The target is a transcriptional regulator from Bacillota, or possibly one domain of it. The site is mostly helical, with a short loop, and mixes charged side chains with a few hydrophobic ones.

Target sequence: MKNKIREKRTERDITQEELSKKLNVSRQTIISLEKGKYNPSLVLAHKLAQLFNCHIEDLFIFEGDENIE

Starting antibody Fv: VH: EVQLVQSGAEVKKPGASVKVSCKASGYTFTDSNIHWVRQAPGQGLEWIGGIDTDTGTTKYRQKFQGRVTMTADTSTSTVYMELSSLRSEDTAVYYCARRMEYTSRLDVVKPFAVWGQGTLVTVSS VL: DVQVTQSPSSLSASVGDRVTITCRSSQSLLYSNSINLLSWYLHKPGKAPQLLIYEASNRASGVPDRFSGSGSGTDFTLTISSLQPEDFATYYCMQTLISLRTFGQGTKVEIK

Predicted complex (target, then binder):
Amino acid sequence: MKNKIREKRTERDITQEELSKKLNVSRQTIISLEKGKYNPSLVLAHKLAQLFNCHIEDLFIFEGDENIE
Amino acid sequence: EVQLVQSGAEVKKPGASVKVSCKASGYTFTDSNIHWVRQAPGQGLEWIGGIDTDTGTTKYRQKFQGRVTMTADTSTSTVYMELSSLRSEDTAVYYCARRMEYTSRLDVVKPFAVWGQGTLVTVSS
Amino acid sequence: DVQVTQSPSSLSASVGDRVTITCRSSQSLLYSNSINLLSWYLHKPGKAPQLLIYEASNRASGVPDRFSGSGSGTDFTLTISSLQPEDFATYYCMQTLISLRTFGQGTKVEIK
């Protein structure tokens, strides 16, 4: 799933390690999320949106196989 | 507690390179990025760029792109800034700096609260 | 880029004077309708810059009460209510609305 997590993180001068500590996940989980390698749980997606003060739809791009058509 | 200690003054000729170090202590090195700011004689403060101490990813102000290289060594908690093709206008005091810590939210970009002591780089014939 | 411009470029003052320095931004620094992303620094030759004010009006730790910041949007002010001998320095505003930090050109406060 395409997302803007890396963009949002780097725009705010945050390290991957710092983000992983805030979310209580491994640094490798942050790496995988930023690469779009898996879809996060709803809870993790919600936490990300709260930390960045935005909506889940601002972080994650739902297109291609995620379309309902 | 939180400290940034820089390498000593450098004198260089035009066309040479300089590499300034910034050793961090008192916090987990990969928890915060390090930035570089300079001041030439008679001039204001100028942000050069920053490095993500965890990934080594860099962001530079455009005028320095191609001449500056920042690196981080996590084993020694040290950041380096190398400036190449030195000119007389690169004579300046160079500072490393660390931003304020974020609290419960990460969307409010913070200013620099902790600074190194500065490193004078003099470029002269 | 977000540009910030200070006024005046320099001023002369005596100990005890009230000093006012302004910073104007090329675009609004008001983030999320609540937080102005503008900071003030003090800088003396041979010393590291010192953070005075962040988020337009918050005094950094250890900064004396005589320093205050105000303003919103594009217009900001640093006020020194009663100038002390250690306050003769150059003052800089800095924006953090975007990750590319930008300093004002500086205001030098000199002894009269």

Binder residues are called heavy or light, and numbering is sequential along each chain. Every structure and every effect on binding here is computed, not measured.

At the outset, heavy Asn33, His35 and Arg99 and light Arg101 surround target Asp13. Heavy Asp52 and Asp54 pair with target Arg9 and Arg27, while CDR-H3 reaches across target Ile14, Leu51 and Phe52. This design is the current lead as we begin.

## Round 1: Reworking CDR-H3

Is it true that heavy p.Tyr102Asp, p.Leu106Phe, p.Asp107Leu and p.Lys110Pro would leave binding unaffected? No, predicted binding drops.

Heavy Asp102 trades the tyrosine's hold on target Arg12 and Ile14 for a salt bridge to Lys22, but lies near the like-charged Glu18. Heavy Phe106 only grazes the target, Leu107 takes over the old Leu106 contacts, and Pro110 meets target Asp13. No single edit can be blamed, and none is kept.

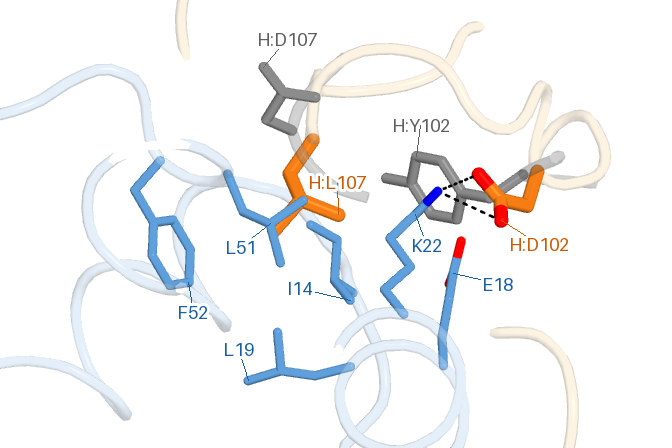
Heavy p.Asp107Leu and p.Tyr102Asp near target Glu18, Lys22 and Leu51, with the old binder overlaid on the new pose, old side chains gray, new ones orange and target residues blue. Throughout, dashed lines are the polar contacts of just the one model drawn; the text goes by what most predictions agree on, which may be fewer bonds.

## Round 2: Heavy 102

Your verdict on heavy p.Tyr102Gly? About neutral, by prediction.

Glycine gives up the hydrogen bond to the target Arg12 backbone and the packing against target Ile14. Light Tyr31 and Leu97 now engage that arginine, which may compensate. The current lead stays.

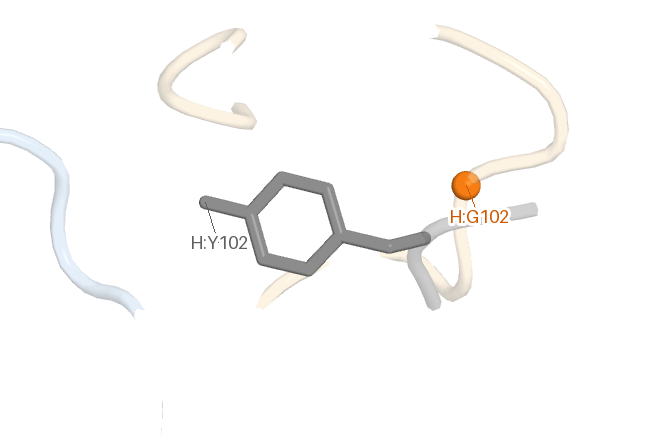
Heavy p.Tyr102Gly, with the old binder overlaid on the new pose and no target residue near enough to draw.

## Round 3: Charge and backbone

Does binding go down after heavy p.Asn33Asp, p.Tyr102Gly and p.Arg105Pro with light p.Ser32Asp? Yes, predicted binding falls steeply, and the set is dropped.

The variant cannot be placed reliably, so we reason from the old contacts. Heavy Asn33 hydrogen-bonds to target Asp13, and an aspartate there would set acid against acid. Proline might also distort CDR-H3, but neither effect is isolated.

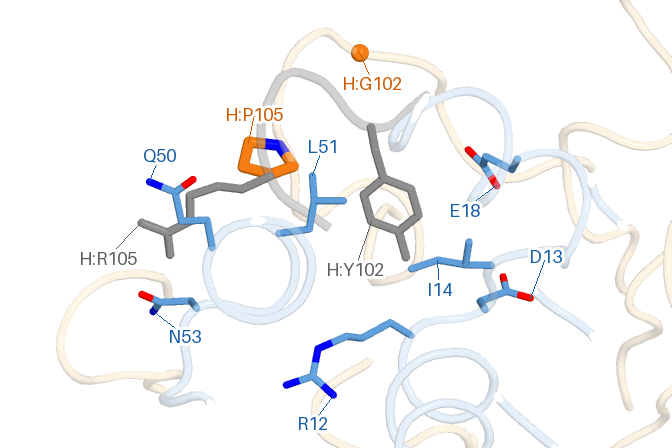
Heavy p.Arg105Pro and p.Tyr102Gly, overlaid on the earlier pose near target Arg12, Ile14 and Asn53.

## Round 4: Across the heavy loops

Could you tell me whether heavy p.Thr30Asp, p.Ser32Val, p.Asp52Tyr and p.Lys110Tyr are likely to hurt? Yes, they are predicted to, and we keep none.

Heavy Asp30 gains a salt bridge to target Arg27, but heavy Tyr52 surrenders the one to target Arg9 and settles against Thr10. Heavy Asp31 also parts from target Lys21, while heavy Val32 and Tyr110 add no firm contact. The lost charge pairs may outweigh the new one.

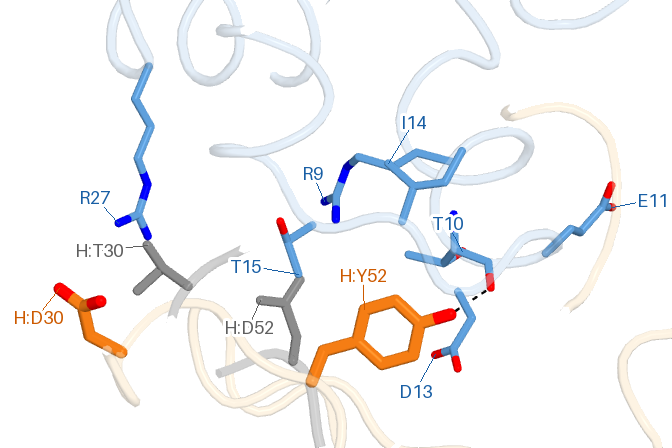
Heavy p.Asp52Tyr and p.Thr30Asp with target Arg9, Thr10 and Arg27.

## Round 5: Moving charges

Would heavy p.Asp52Ile, p.Arg105Tyr and p.Leu106Lys with light p.Ser32Asp leave binding untouched? No, modelled binding drops sharply, so the current lead stands.

No dependable pose emerges. Plausibly it is costly both to remove the acid paired with target Arg9 and to put a charge where leucine lies against target Ile14 and Leu51.

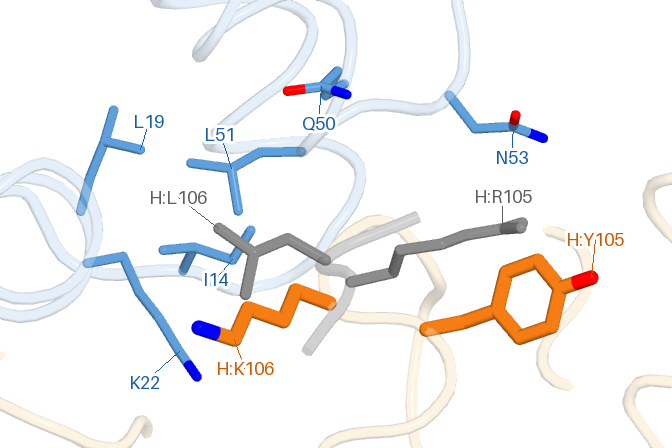
Heavy p.Leu106Lys and p.Arg105Tyr, overlaid on the earlier pose near target Ile14, Lys22 and Leu51.

## Round 6: Both chains

What is the verdict on heavy p.Lys59Asn, p.Tyr102Leu and p.Leu106Asp with light p.Arg101Gly? Detrimental, as computed, and nothing carries forward.

The new arrangement is uncertain. Still, heavy 106 again brings a charge to a hydrophobic contact, and glycine cannot replace the salt bridge from light Arg101 to target Asp13. Either could contribute.

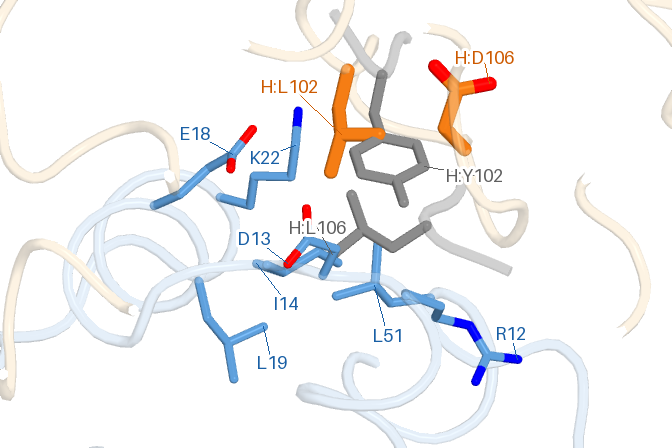
Heavy p.Leu106Asp and p.Tyr102Leu with target Ile14, Lys22 and Leu51.

## Round 7: Acids in CDR-H3

After heavy p.Tyr102Asp, p.Ser104Asp and p.Leu106Phe with light p.Tyr31Ser, does binding fall? Yes, by a wide margin in the prediction, and the set is discarded.

Heavy Ser104 and light Tyr31 only brush the target in the current lead. The other two edits also appear in round 1, which casts suspicion on an acid near target Glu18 and a bulky ring at heavy 106. Without a trustworthy pose, it remains suspicion.

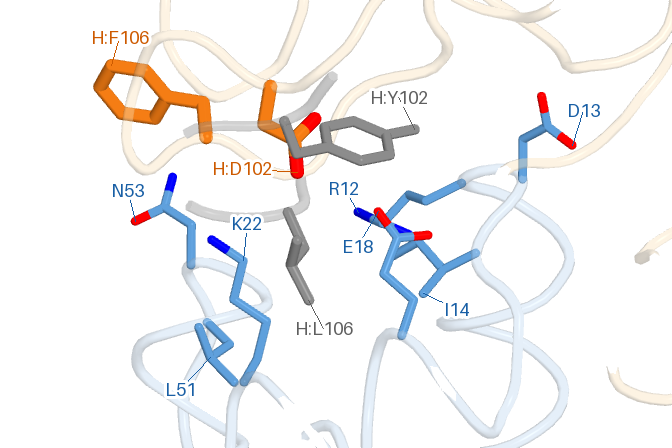
Heavy p.Leu106Phe and p.Tyr102Asp, overlaid on the earlier pose near target Ile14, Glu18 and Leu51.

## Round 8: Heavy 103

Would you expect heavy p.Thr103Asp alone to hurt? Yes, it is predicted to hurt badly, so threonine stays.

Heavy Thr103 hydrogen-bonds through its backbone to target Lys22. An acid near lysine sounds attractive, yet the variant has no reliable placement. The contacts do not explain so large a loss.

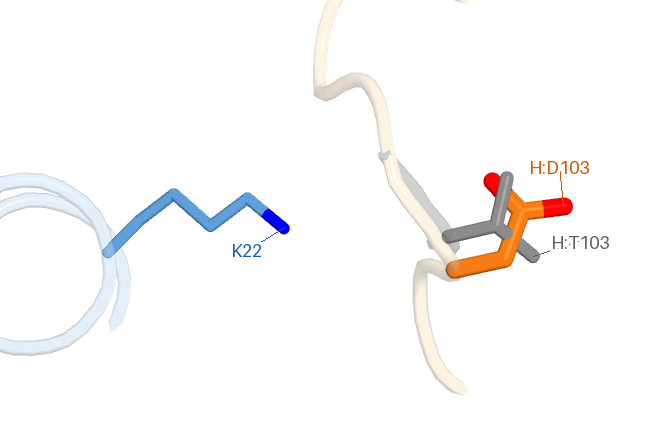
Heavy p.Thr103Asp with target Lys22.

## Round 9: Heavy 107

Is it true that heavy p.Asp107Leu by itself makes no difference? No, predicted binding rises, and this becomes the current lead.

The aspartate rests against target Arg12, Phe52 and Asn53, hydrogen-bonding to the last. Leucine leaves Asn53 but adds target Ile14, Lys22 and Leu51, with a hydrogen bond between its backbone and that of Leu51. A nonpolar side chain seems to suit this patch better. Notice that the same edit sits in the losing set of round 1: a group can conceal a useful member.

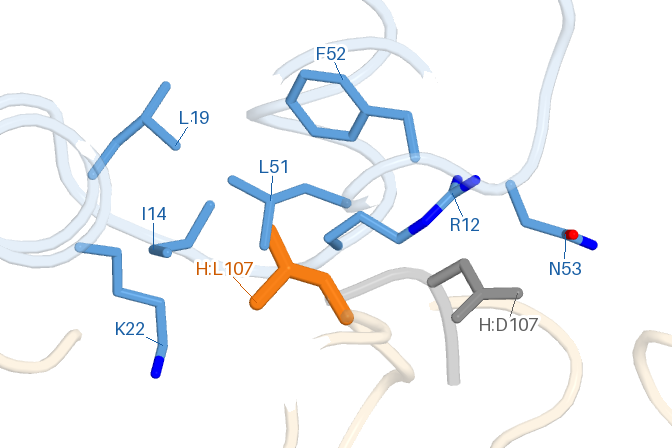
Heavy p.Asp107Leu with target Ile14, Leu51, Phe52 and Asn53.

## Round 10: Heavy 33

And the verdict on heavy p.Asn33Gln? Strongly detrimental in the prediction, so asparagine remains.

Glutamine is just one methylene longer, but it bonds to the backbone of target Asp13 where asparagine bonds to the side chain. Heavy His35 also loses its hydrogen bond to that aspartate. New salt bridges elsewhere do not rescue the design, suggesting that precise geometry matters here.

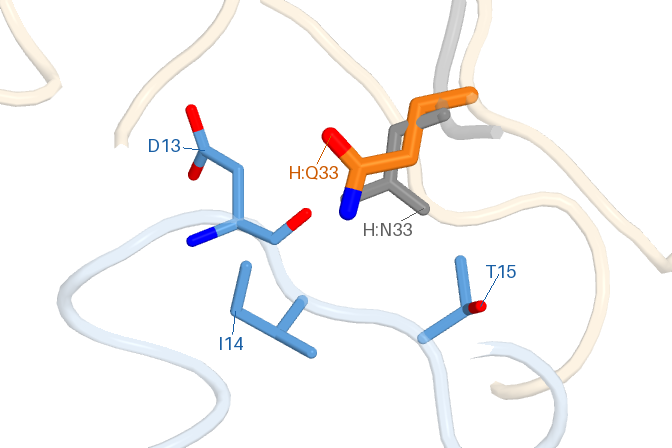
Heavy p.Asn33Gln with target Asp13, Ile14 and Thr15.

## Round 11: Heavy 30

Does binding go down with heavy p.Thr30Ser? No, modelled binding stays about level, and the edit is not adopted.

Both residues hydrogen-bond to target Thr15 through their backbone, so threonine's methyl group appears dispensable.

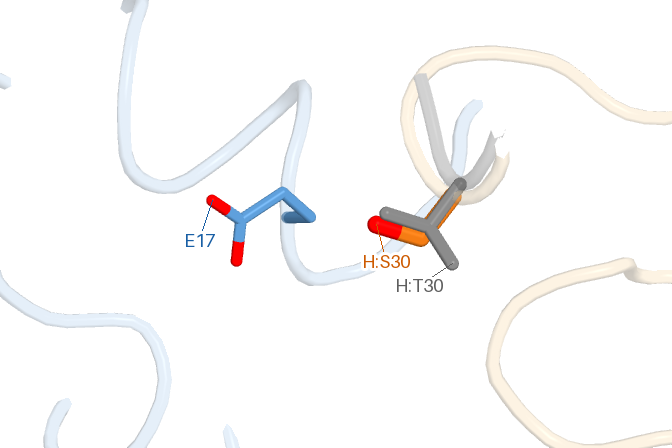
Heavy p.Thr30Ser with target Glu17.

## Round 12: Heavy 54

Can anyone say whether heavy p.Asp54Glu is likely to hurt? No, the predicted interaction is much the same, and the current lead stands.

Glutamate preserves the salt bridge to target Arg27 and the hydrogen bonds to the target backbone at Gln16 and Glu17. It packs more broadly, but remains near the negative charge of Glu17, and heavy Thr55 loses touch with target Gln16. Either acid seems to serve.

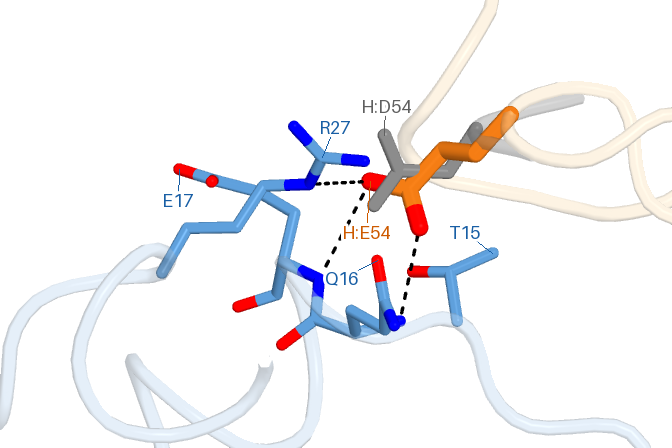
Heavy p.Asp54Glu with target Gln16, Glu17 and Arg27.

## Round 13: Light 99

Would light p.Ser99Ile leave binding as it is? No, computed binding improves, and the edit joins the current lead.

Serine merely skims target Glu11, whereas isoleucine lies against target Asp13. Its larger, branched side chain probably adds close packing beside the polar contacts around that aspartate.

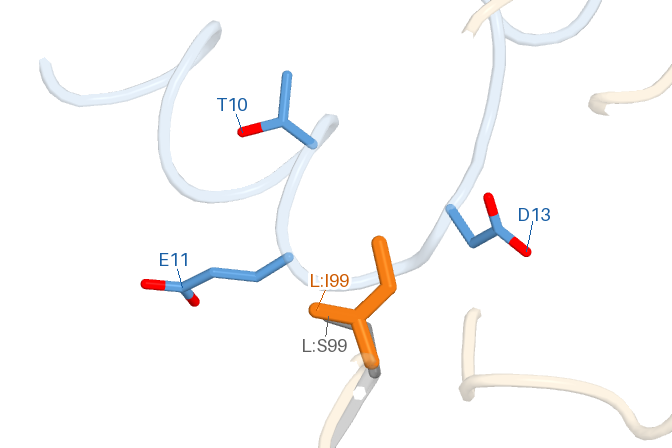
Light p.Ser99Ile with target Thr10, Glu11 and Asp13.

## Round 14: Rearranging arginines

How do you judge heavy p.Thr55Arg and p.Arg105Val with light p.Ile99Arg and p.Arg101Lys? Very detrimental, by prediction, and all are set aside.

In the current lead, heavy Thr55 contacts target Gln16, and both light residues engage target Asp13. Bulky arginines might crowd these spots, and lysine might not reproduce arginine's salt bridge, but the new pose is too uncertain to tell.

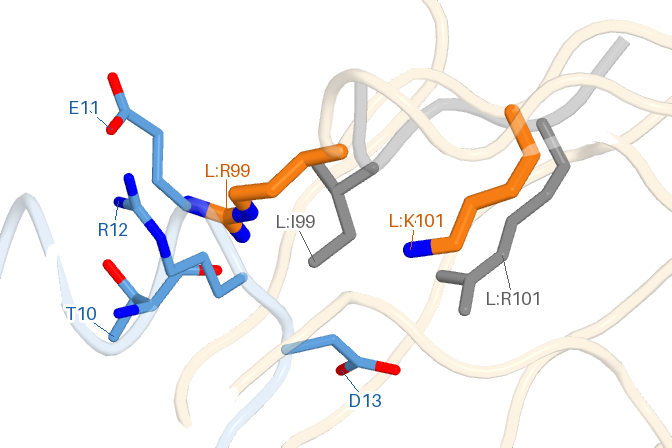
Light p.Ile99Arg and p.Arg101Lys with target Glu11, Arg12 and Asp13.

## Round 15: Light 37

Is binding lower after light p.Leu37Gln? No, it is predicted to stay roughly level, and the current lead is unchanged.

Neither side chain makes a lasting contact with the target, which probably explains the indifference.

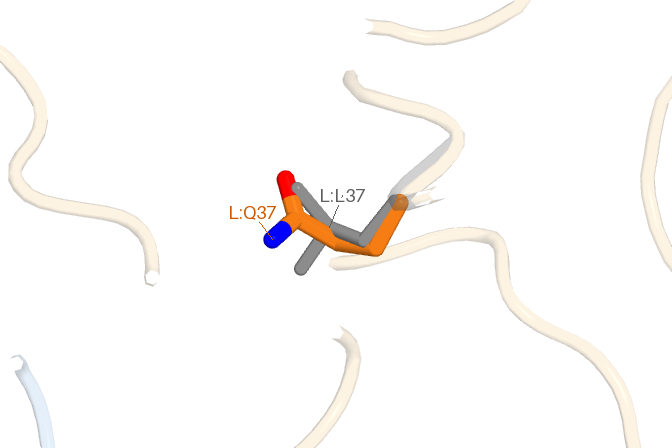
Light p.Leu37Gln, with no target residue near enough to draw.

## Round 16: CDR-H2 and two serines

Might heavy p.Asp52Tyr, p.Thr53Leu and p.Tyr102Ser with light p.Ile99Ser hurt the interaction? Yes, the predicted loss is large, and none is retained.

Heavy Tyr52 hydrogen-bonds to target Thr10 and Asp13 but again forfeits the Arg9 salt bridge. Heavy Leu53 finds no steady partner, heavy Ser102 hardly reaches target Glu18 and Lys22, and light Ser99 shifts from target Asp13 to Glu11. Undoing round 13 probably contributes, though the costs cannot be separated.

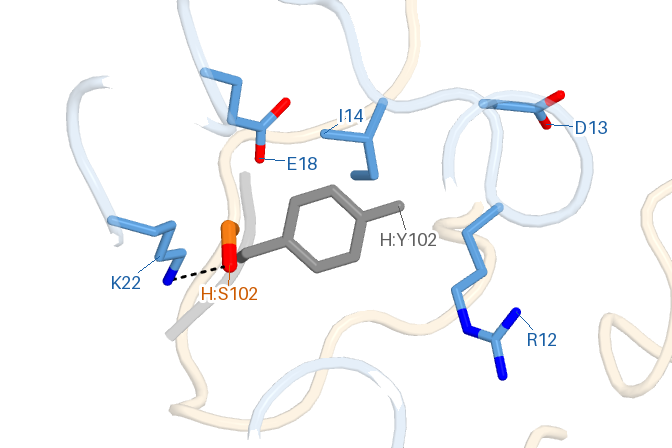
Heavy p.Tyr102Ser with target Arg12, Glu18 and Lys22.

## Round 17: Four loops

Is it true that heavy p.Ser32Leu, p.Thr57Ile and p.Tyr102His with light p.Leu37Gln leave binding unaffected? No, predicted binding rises, and all four enter the current lead.

Heavy Ile57 packs against target Arg6 and Thr10, where threonine only brushes Arg6. Heavy His102 retains just the target Glu18 contact, while heavy Leu32 and light Gln37 touch the target lightly. The added packing is a plausible cause, but no edit can claim the credit, and the light edit alone is neutral in round 15.

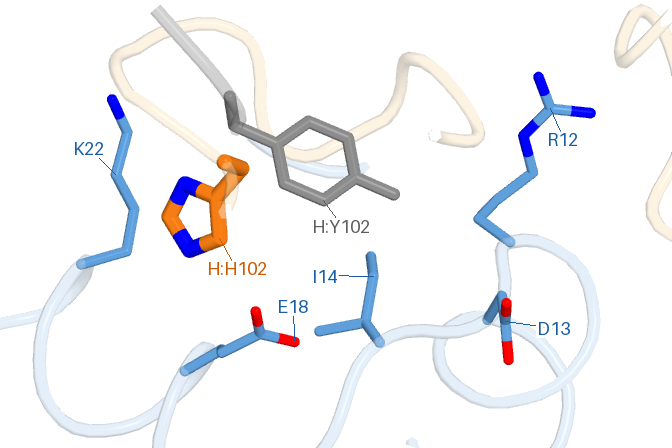
Heavy p.Tyr102His with target Arg12, Ile14 and Glu18.

## The resulting design

The round 17 design is the best overall, predicted to bind far better than the start. It carries heavy p.Ser32Leu, p.Thr57Ile, p.Tyr102His and p.Asp107Leu, with light p.Leu37Gln and p.Ser99Ile.

Final sequence: VH: EVQLVQSGAEVKKPGASVKVSCKASGYTFTDLNIHWVRQAPGQGLEWIGGIDTDTGITKYRQKFQGRVTMTADTSTSTVYMELSSLRSEDTAVYYCARRMEHTSRLLVVKPFAVWGQGTLVTVSS VL: DVQVTQSPSSLSASVGDRVTITCRSSQSLLYSNSINQLSWYLHKPGKAPQLLIYEASNRASGVPDRFSGSGSGTDFTLTISSLQPEDFATYYCMQTLIILRTFGQGTKVEIK

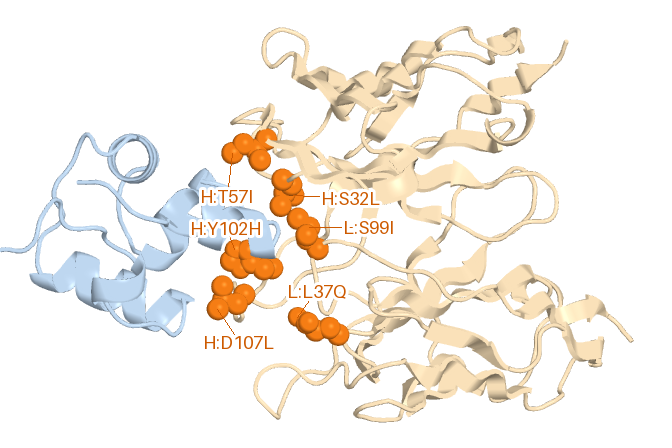
The whole final complex, with the target pale blue, the binder pale orange and side chains that differ from the start as orange spheres.

So what does this target want? The predictions favor a closely fitted polar network around target Asp13, supplied by heavy Asn33, His35 and Arg99 and light Arg101. They also favor acids facing target Arg9 and Arg27: aspartate at heavy 52, and either aspartate or glutamate at heavy 54.

Around these, they favor aliphatic packing. Leucines at heavy 106 and 107 cover target Ile14, Leu19, Leu51 and Phe52, and isoleucines at light 99 and heavy 57 extend the contact. The gains at heavy 107 and light 99 rest on single edits, while that at heavy 57 is inferred. Heavy 30, heavy 102 and light 37 allow some latitude.

The clearest things to avoid are glutamine at heavy 33 and aspartate at heavy 103. On the weaker evidence of combined edits, the predictions also disfavor a charge or an aromatic ring at heavy 106, and replacing heavy Asp52 or light Arg101.